The starting design is an 86-residue minibinder that lays two helices against a mostly helical face of the bacterial ribonuclease VapC. Every structure and binding outcome described here is computed, not measured.

Target sequence: MILLDTNIVVAYLNGRANLAQQIADHLPEIAIPSLVAAELYFGACASTRAEENLAKLDRFLQIIPTVNFDLSAARTCGTLKADLRKRGRPTGEVDAWIAAMALTHTATLVTHNTKDFQHIAGLRLEDWLATSS

Starting binder sequence: NDNDPGSPAGKRRRRIAANEAVLAKLKGLRAETIVAIKETQAAMKAEKSKVTFDRLARFLKGLKDGLATILAFMARTREHLARDRQ

The two are predicted to dock like this:
């Protein structure tokens, strides 16, 4: 399973050709955390062209399935946040939830903000916006 | 080792099944999106309010962009299936 962070989906929707190929090549394995979907819907609803952006986003999110934050992810999130707090490295609420979902599903998290996640043990990270050459 | 699910042949069979499921889903979404486009065009044809017409036109543009995405993903999924099936 591959989970996409908000910045990756936004870059894809803004026409980054490298992301279009990456998503298409991994299509059976890709999912979006439900909280990321909520952020994307907020952005579409708040935009100047809300009707256009919602219609486009609805189709995209019907292609790419969402993964819900369940009790298993909630337990992982609580454990993760407690550990990070003990080590003096608290993380943002949204980042903790996304990381917990990736850990619970043994998924790779794809994000352009790897620095926000790199301190989380066991979390597999990729940045599909990093230049290859 | 064709009987082993972890073998190259076993992994190839699972990729084919996964991509077939994706393609079937995309075909359904294509049909639904084409219907939504036609319904939106019909609503625009009947619409007398410029404000509502312009909102429908922006919605239609979003649907057409969504259809283009569906078609591009279908094409790529078919390429993967052709490669795996030889």
């Amino acid at each position: 399973m591959i989970l996409l962070d908000t910045n990756i989906v936004v870059a894809y929707l803004n026409g980054r050709a490298n992301l279009a190929q990456q998503i298409a090549d991994h299509l059976p394995e890709i999912a979006i955390p439900s909280l990321v979907a909520a952020e994307l819907y907020f952005g579409a609803c708040a935009s100047t062209r809300a009707e256009e952006n919602l219609a486009k986003l609805d189709r995209f999110l019907q292609i790419i399935p969402t993964v819900n934050f369940d009790l298993s992810a909630a337990r992982t999130c609580g454990t993760l946040k407690a550990d990070l707090r003990k080590r003096g490295r608290p993380t943002g609420e949204v980042d903790a939830w996304i990381a917990a979902m990736a850990l619970t599903h043994t998924a790779t998290l794809v994000t352009h903000n790897t620095k926000d996640f790199q301190h989380i043990a066991g979390l597999r990270l990729e940045d599909w916006l990093a230049t290859s050459s | 080792n064709d009987n082993d699910p972890g073998s190259p042949a076993g992994k190839r069979r699972r990729r084919i099944a996964a991509n077939e499921a994706v393609l079937a889903k995309l075909k359904g979404l294509r049909a639904e999106t084409i219907v939504a486009i036609k319904e939106t065009q019909a609503a625009m044809k009947a619409e007398k309010s410029k404000v509502t017409f312009d909102r429908l036109a922006r919605f239609l543009k979003g649907l057409k962009d969504g259809l283009a995405t569906i078609l591009a993903f279908m094409a790529r999924t078919r390429e993967h299936l052709a490669r795996d099936r030889q």

On the binder's first helix, Ala18, Val22, Lys25, Leu26 and Leu29 run along target Leu27, Pro28, Gln62 and Ile63. On the second, Phe73 rests against target Ile23, Ala24, Leu27 and Ile63, while Arg76 and His80 meet target Asp25. Earlier in that helix, Arg55, Arg58 and Lys61 form salt bridges with target Glu51 and Glu52. Each step modifies the running best, initially this design.

## Step 1: Arg55, Gly62 and Asp65

Replacing Arg55 with Leu, Gly62 with His and Asp65 with Asn makes the design far less likely to bind, by the model. It has no reliable placement on the target. Among these second-helix changes, Asn removes a like charge near target Glu52, but Leu cannot keep the salt bridge to target Glu51, and His adds bulk beside target Ala55 and Lys56. Their effects cannot be separated, and none is kept.

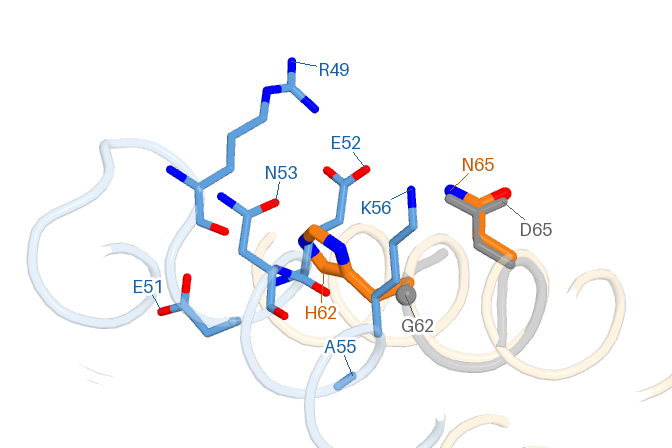
Gly62 to His and Asp65 to Asn, overlaid on the earlier pose near target Glu52, Ala55 and Lys56, with old side chains gray, new ones orange and target residues blue. Dashes in these pictures mark polar contacts in a single prediction; a bond that most other predictions lack is treated as absent in the text.

## Step 2: Val22, Asp65 and His80

With Val22 to Phe, Asp65 to Glu and His80 to Arg, predicted affinity falls sharply. The binding geometry becomes uncertain. Phe may crowd target Leu27 and Pro28, Glu retains the negative charge near target Glu52, and Arg replaces a hydrogen-bond partner of target Asp25. The set is dropped without a single identifiable cause.

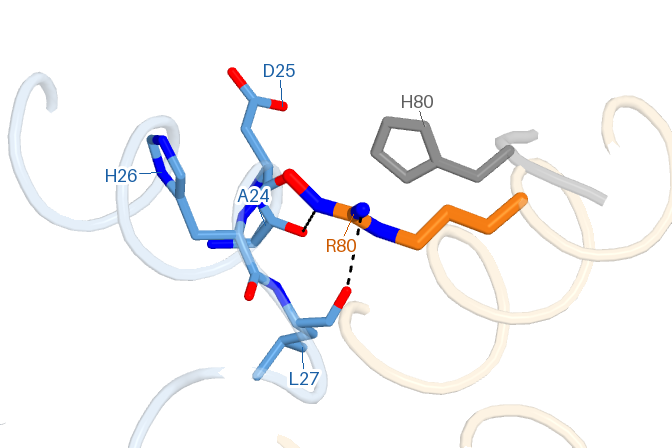
His80 to Arg, beside target Ala24, Asp25, His26 and Leu27.

## Step 3: Leu26

Leu26 to Tyr is predicted to diminish binding greatly. The original first-helix leucine lies against target Ile63, whereas the variant finds no dependable pose. A rigid ring with a polar tip probably fits this nonpolar contact poorly, and Leu stays.

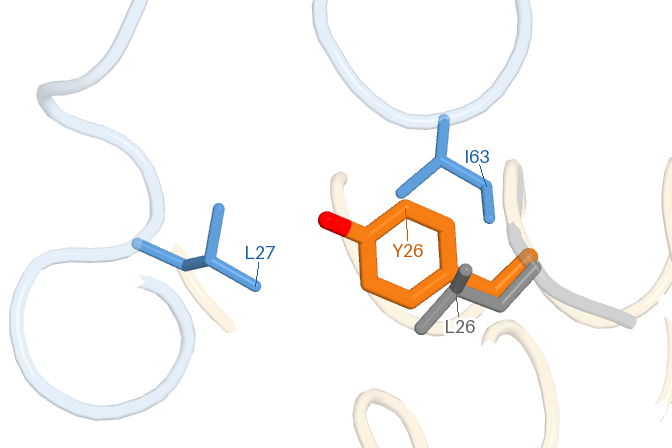
Leu26 to Tyr, with target Leu27 and Ile63.

## Step 4: Ala18

After Ala18 to Leu, the design is predicted to bind more weakly. The first-helix alanine touches target Pro28, and the model cannot place the variant with confidence. Room for a larger side chain may be limited here, so Ala remains.

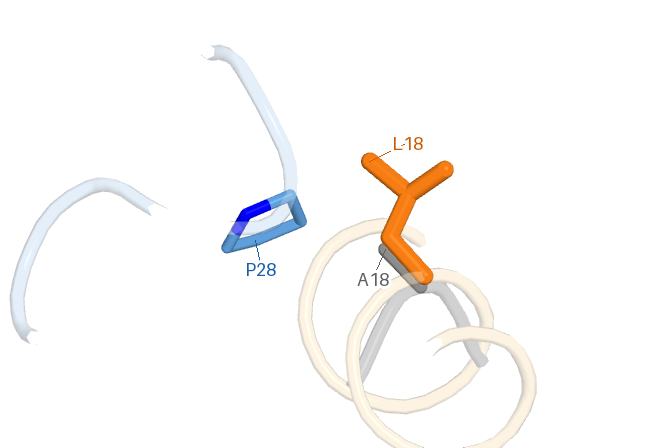
Ala18 to Leu, next to target Pro28.

## Step 5: Val22

Val22 to Leu raises predicted affinity, and the variant becomes the running best. Like valine, leucine packs from the first helix against target Leu27 and Pro28, and its longer reach may suit that surface. Elsewhere, binder Ala18 loses contact with Pro28, and binder Arg58 now packs against target Glu51.

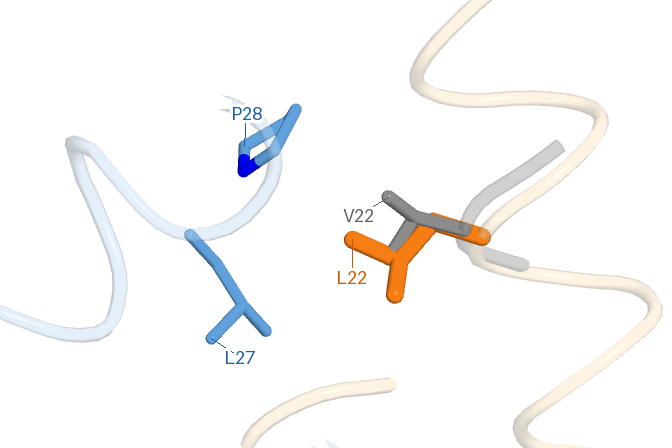
Val22 to Leu, with target Leu27 and Pro28.

## Step 6: Arg58 and Leu63

Predicted affinity is much lower with Arg58 to Lys and Leu63 to Lys. These second-helix residues had formed a salt bridge with target Glu51 and packed on target Ala55, respectively, but neither lysine holds a stable contact. Binder Arg55 loses its salt bridge too, and Phe59 and Lys61 lose packing. This stretch appears to loosen despite keeping its positive charges, and the pair is discarded.

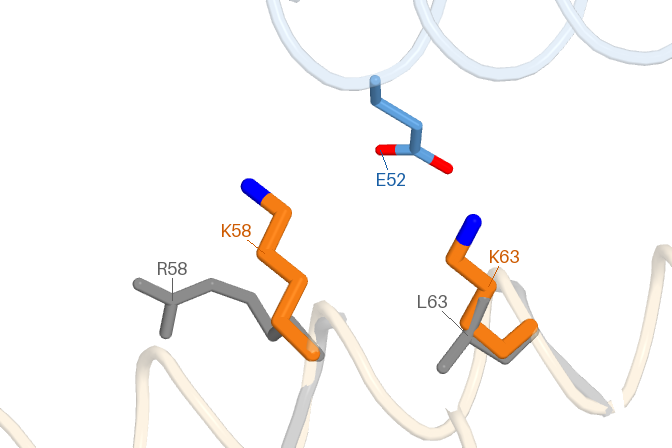
Arg58 to Lys and Leu63 to Lys near target Glu52, with the old binder overlaid on the new pose.

## Step 7: Leu29

Changing Leu29 to Phe leaves the design much less likely to bind, by the model. Leucine on the first helix nestles against target Gln62 and Ile63, and no clear pose survives its replacement. Both side chains are hydrophobic, which suggests that shape is the difficulty. Leu is retained.

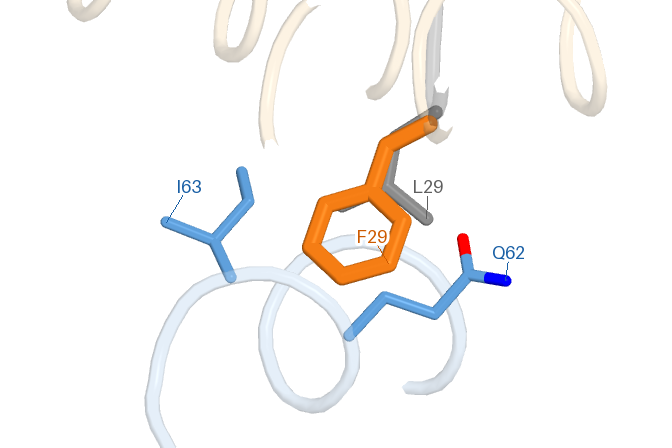
Leu29 to Phe, beside target Gln62 and Ile63.

## Step 8: Ile70

Ile70 to Arg brings a large drop in predicted affinity and is not adopted. The second-helix isoleucine contacts target Ile63, while the variant's position is unresolved. A long, charged side chain is probably unwelcome against this nonpolar residue, particularly with target Arg59 nearby.

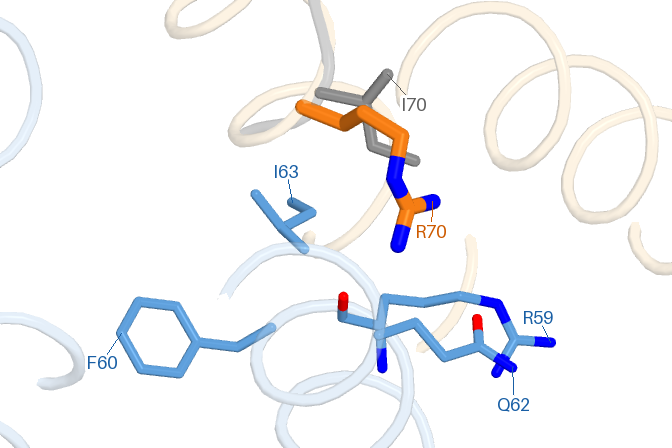
Ile70 to Arg, overlaid on the earlier pose with target Arg59, Phe60, Gln62 and Ile63.

## Step 9: Arg55

The Arg55 to Tyr variant is predicted to bind far more weakly. It lacks a convincing pose, and tyrosine cannot reproduce the salt bridge from the second helix to target Glu51. That charge pair may help position the binder at this stage, so Arg stays.

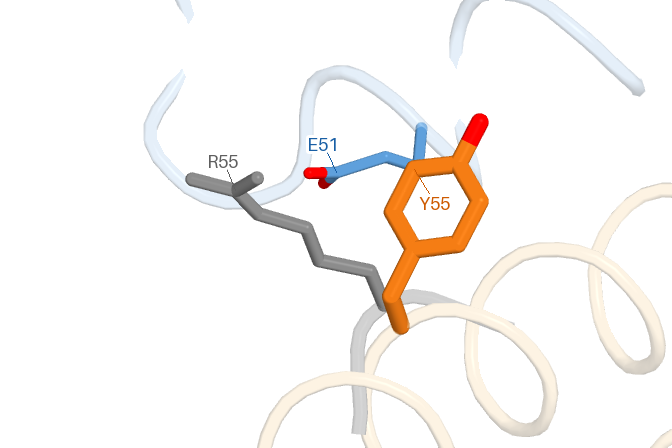
Arg55 to Tyr, facing target Glu51.

## Step 10: Gly66 and Arg76

Together, Gly66 to Tyr and Arg76 to Lys are predicted to boost binding, giving a new running best. Both lie on the second helix. Where glycine only grazed target Arg59, tyrosine packs on target Arg59 and Ile63 and hydrogen-bonds to target Gln62 and the Arg59 backbone. Lysine preserves the contact with target Ala24 and the salt bridge to target Asp25. Binder Arg58 switches from target Glu51 to Glu52, and binder Phe59 leaves target Ala55. Filling the space at position 66 is a plausible explanation, although neither replacement is tested alone.

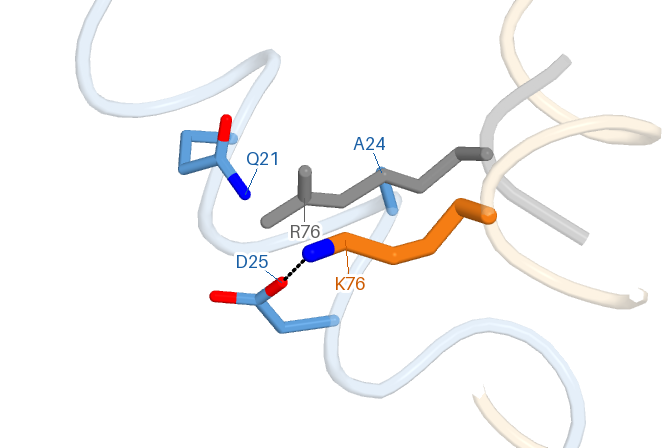
Arg76 to Lys, with target Gln21, Ala24 and Asp25.

## Step 11: Ile70, Phe73 and Lys76

Predicted affinity falls steeply with Ile70 to Leu, Phe73 to Ile and Lys76 to Leu, and the running best stands. On the second helix, Leu70 restores a faded contact with target Ile63. However, Ile73 no longer reaches target Ile23 or Ala24, and Leu76 gives up the salt bridge to target Asp25. Binder Leu26 also leaves Ile63. These losses presumably outweigh the gain.

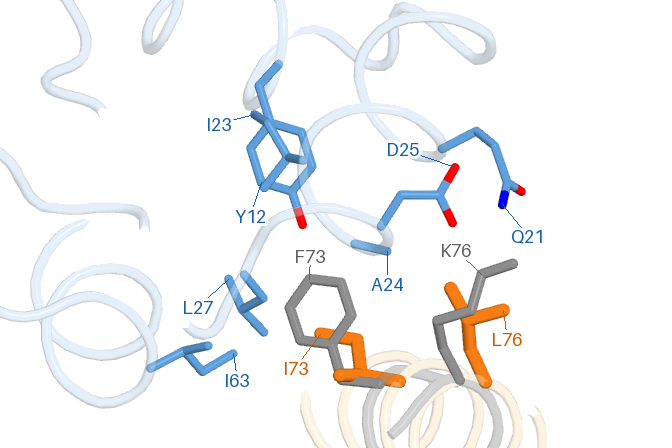
Phe73 to Ile and Lys76 to Leu, with target Ile23, Ala24, Asp25, Leu27 and Ile63.

## Step 12: Arg55 and Phe73

Combining Arg55 to Tyr with Phe73 to Ala makes binding far less likely, by the model. No trustworthy pose emerges. The pair removes both the charge facing target Glu51 and the ring covering target Ile23, Ala24, Leu27 and Ile63. Since Tyr55 alone was already damaging, the share due to Ala73 is unclear. Neither is carried forward.

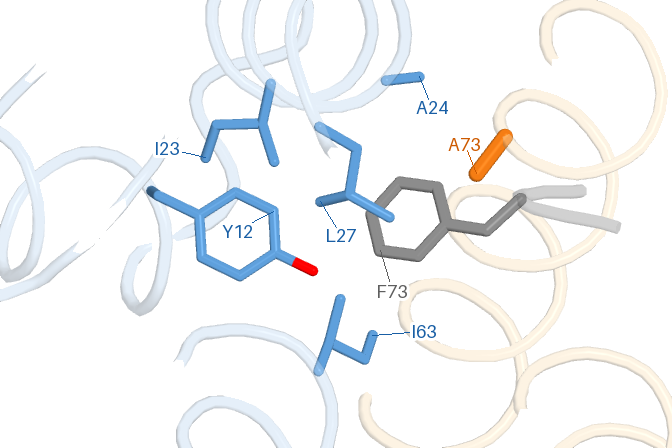
Phe73 to Ala, near target Tyr12, Ile23, Ala24, Leu27 and Ile63.

## Step 13: Phe59

With Phe59 to Glu, the design is predicted to bind more tightly and becomes the running best. The second-helix phenylalanine only brushed target Arg59, and glutamate makes no lasting contact. Binder Arg55 and Arg58 even lose their salt bridges to target Glu51 and Glu52. The contacts do not explain the gain, though a negative charge near target Arg59 might help.

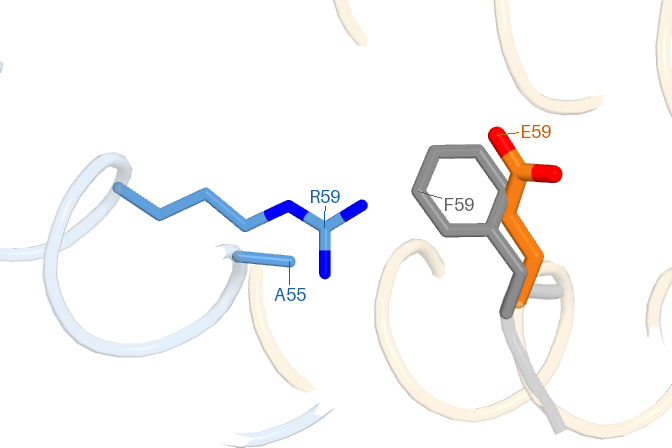
Phe59 to Glu, near target Ala55 and Arg59.

## Step 14: Phe73

Phe73 to Ser lowers predicted affinity greatly, so Phe is kept. Serine scarcely reaches target Ala24 and Leu27, leaving most of the ring's hydrophobic patch uncovered. Binder Lys25 and Leu26 also slip off target Ile63, toward target Gln62 and Leu27 respectively. This isolated replacement suggests that the second-helix ring also helps seat the first helix.

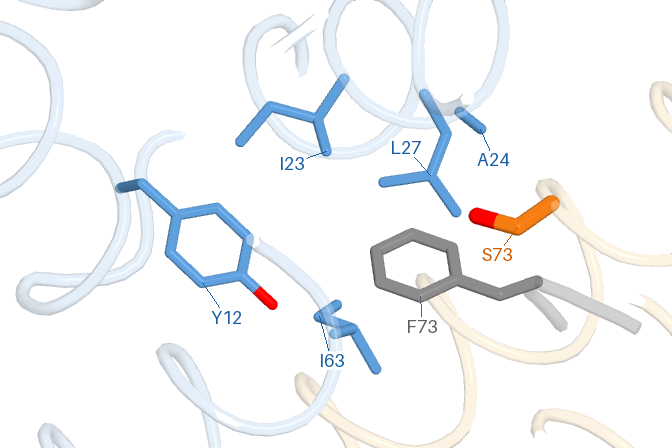
Phe73 to Ser, with target Tyr12, Ile23, Ala24, Leu27 and Ile63.

## Step 15: Ala18, Lys25 and Arg55

Ala18 to Leu, Lys25 to Glu and Arg55 to Asp together are predicted to diminish binding severely. The variant has no settled pose. Glutamate cannot donate the first-helix lysine's hydrogen bond to the backbone of target Ile63, aspartate brings a like charge toward target Glu51, and Leu18 was unfavorable alone. Any could contribute, and all are dropped.

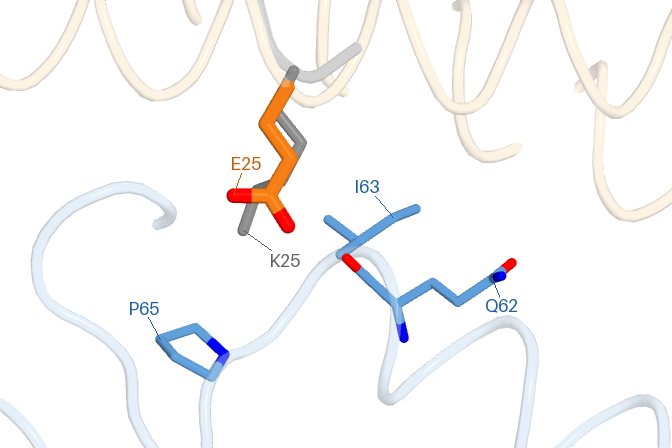
Lys25 to Glu, overlaid on the earlier pose with target Gln62, Ile63 and Pro65.

## Step 16: Leu26, Arg55 and Phe73

Predicted affinity is lower with Leu26 to Val, Arg55 to Asn and Phe73 to Val, leaving the running best unchanged. Val26 loses target Ile63, and Val73 keeps only target Ala24 and Leu27. Asn55 makes no stable contact, though the arginine was already marginal. Binder Lys25 shifts from target Ile63 to Gln62, while binder Arg58 picks up target Arg49 and Glu52. The shorter side chains probably leave Ile63 poorly covered.

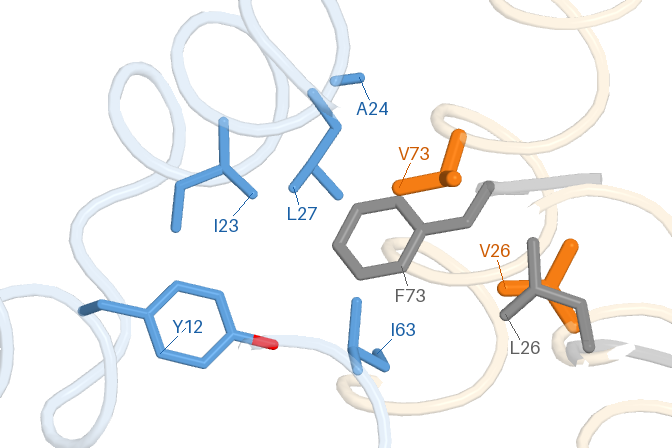
Leu26 to Val and Phe73 to Val, with target Ile23, Ala24, Leu27 and Ile63.

## Step 17: Arg58, Leu63 and Phe73

The variant with Arg58 to Trp, Leu63 to Glu and Phe73 to Pro is predicted to bind much more weakly and is set aside. Its placement is unreliable. Arg58 had no stable partner, but Leu63 packed on target Arg59 and Phe73 covered the hydrophobic patch. Proline removes that ring and may also distort the second helix.

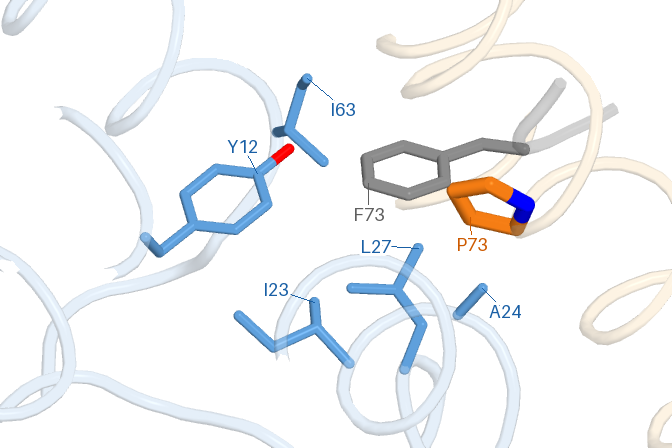
Phe73 to Pro, beside target Tyr12, Ile23, Ala24, Leu27 and Ile63.

## Step 18: Leu22, Glu32 and Tyr66

Predicted affinity rises with Leu22 to Val, Glu32 to Gln and Tyr66 to His, and all are kept. On the first helix, the restored valine still meets target Leu27 and Pro28, while position 32 remains without a steady partner. His66 keeps the packing on target Arg59 and Ile63 and the hydrogen bond to target Gln62, but loses the bond to the Arg59 backbone. Binder Lys25 gains a hydrogen bond to the Gln62 backbone, and binder His80 loses packing on target Asp25. No single replacement can be credited.

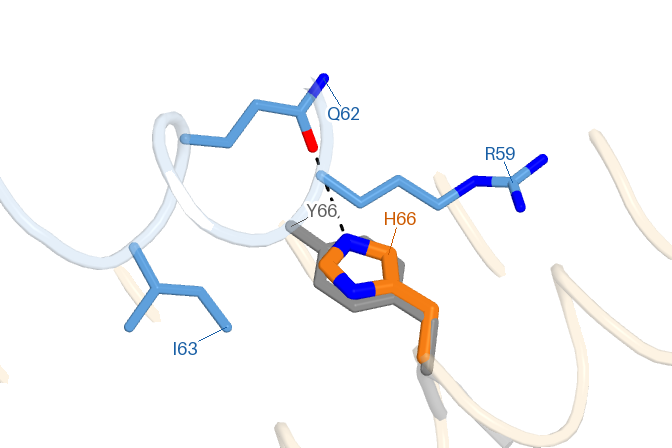
Tyr66 to His, with target Arg59, Gln62 and Ile63.

## The final design and the target's preferences

The step 18 design is the best overall, with a confidently modelled interface and much higher predicted affinity than the start. It differs from the start by Glu32 to Gln, Phe59 to Glu, Gly66 to His and Arg76 to Lys.

Final binder sequence: NDNDPGSPAGKRRRRIAANEAVLAKLKGLRAQTIVAIKETQAAMKAEKSKVTFDRLARELKGLKDHLATILAFMAKTREHLARDRQ

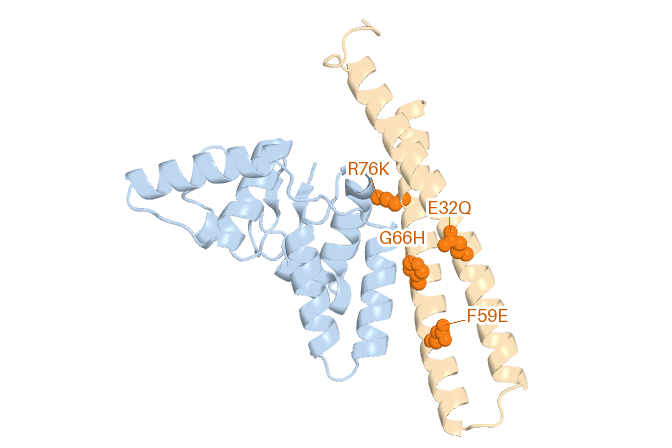
The final complex, with the target pale blue, the binder pale orange and side chains that differ from the start as orange spheres.

The predictions favor close coverage of target Ile23, Ala24, Leu27, Pro28 and Ile63. On the binder, this means Phe at 73, Leu at 26 and 29, and Val or Leu at 22. They also favor a ring that can hydrogen-bond at binder position 66, His or Tyr, against target Arg59, Gln62 and Ile63, with binder Leu63 beside Arg59.

Around this core, the favored binder has Lys25 bonding to the backbone of target Gln62 and Ile63, and a positive residue at 76 and His80 engaging target Asp25. Salt bridges to target Glu51 and Glu52 are absent from the final interface, although every variant replacing binder Arg55 fares worse.

The predictions argue against shrinking binder Phe73, putting aromatic rings at 26 or 29, enlarging Ala18 to Leu, or placing Arg at 70 against target Ile63.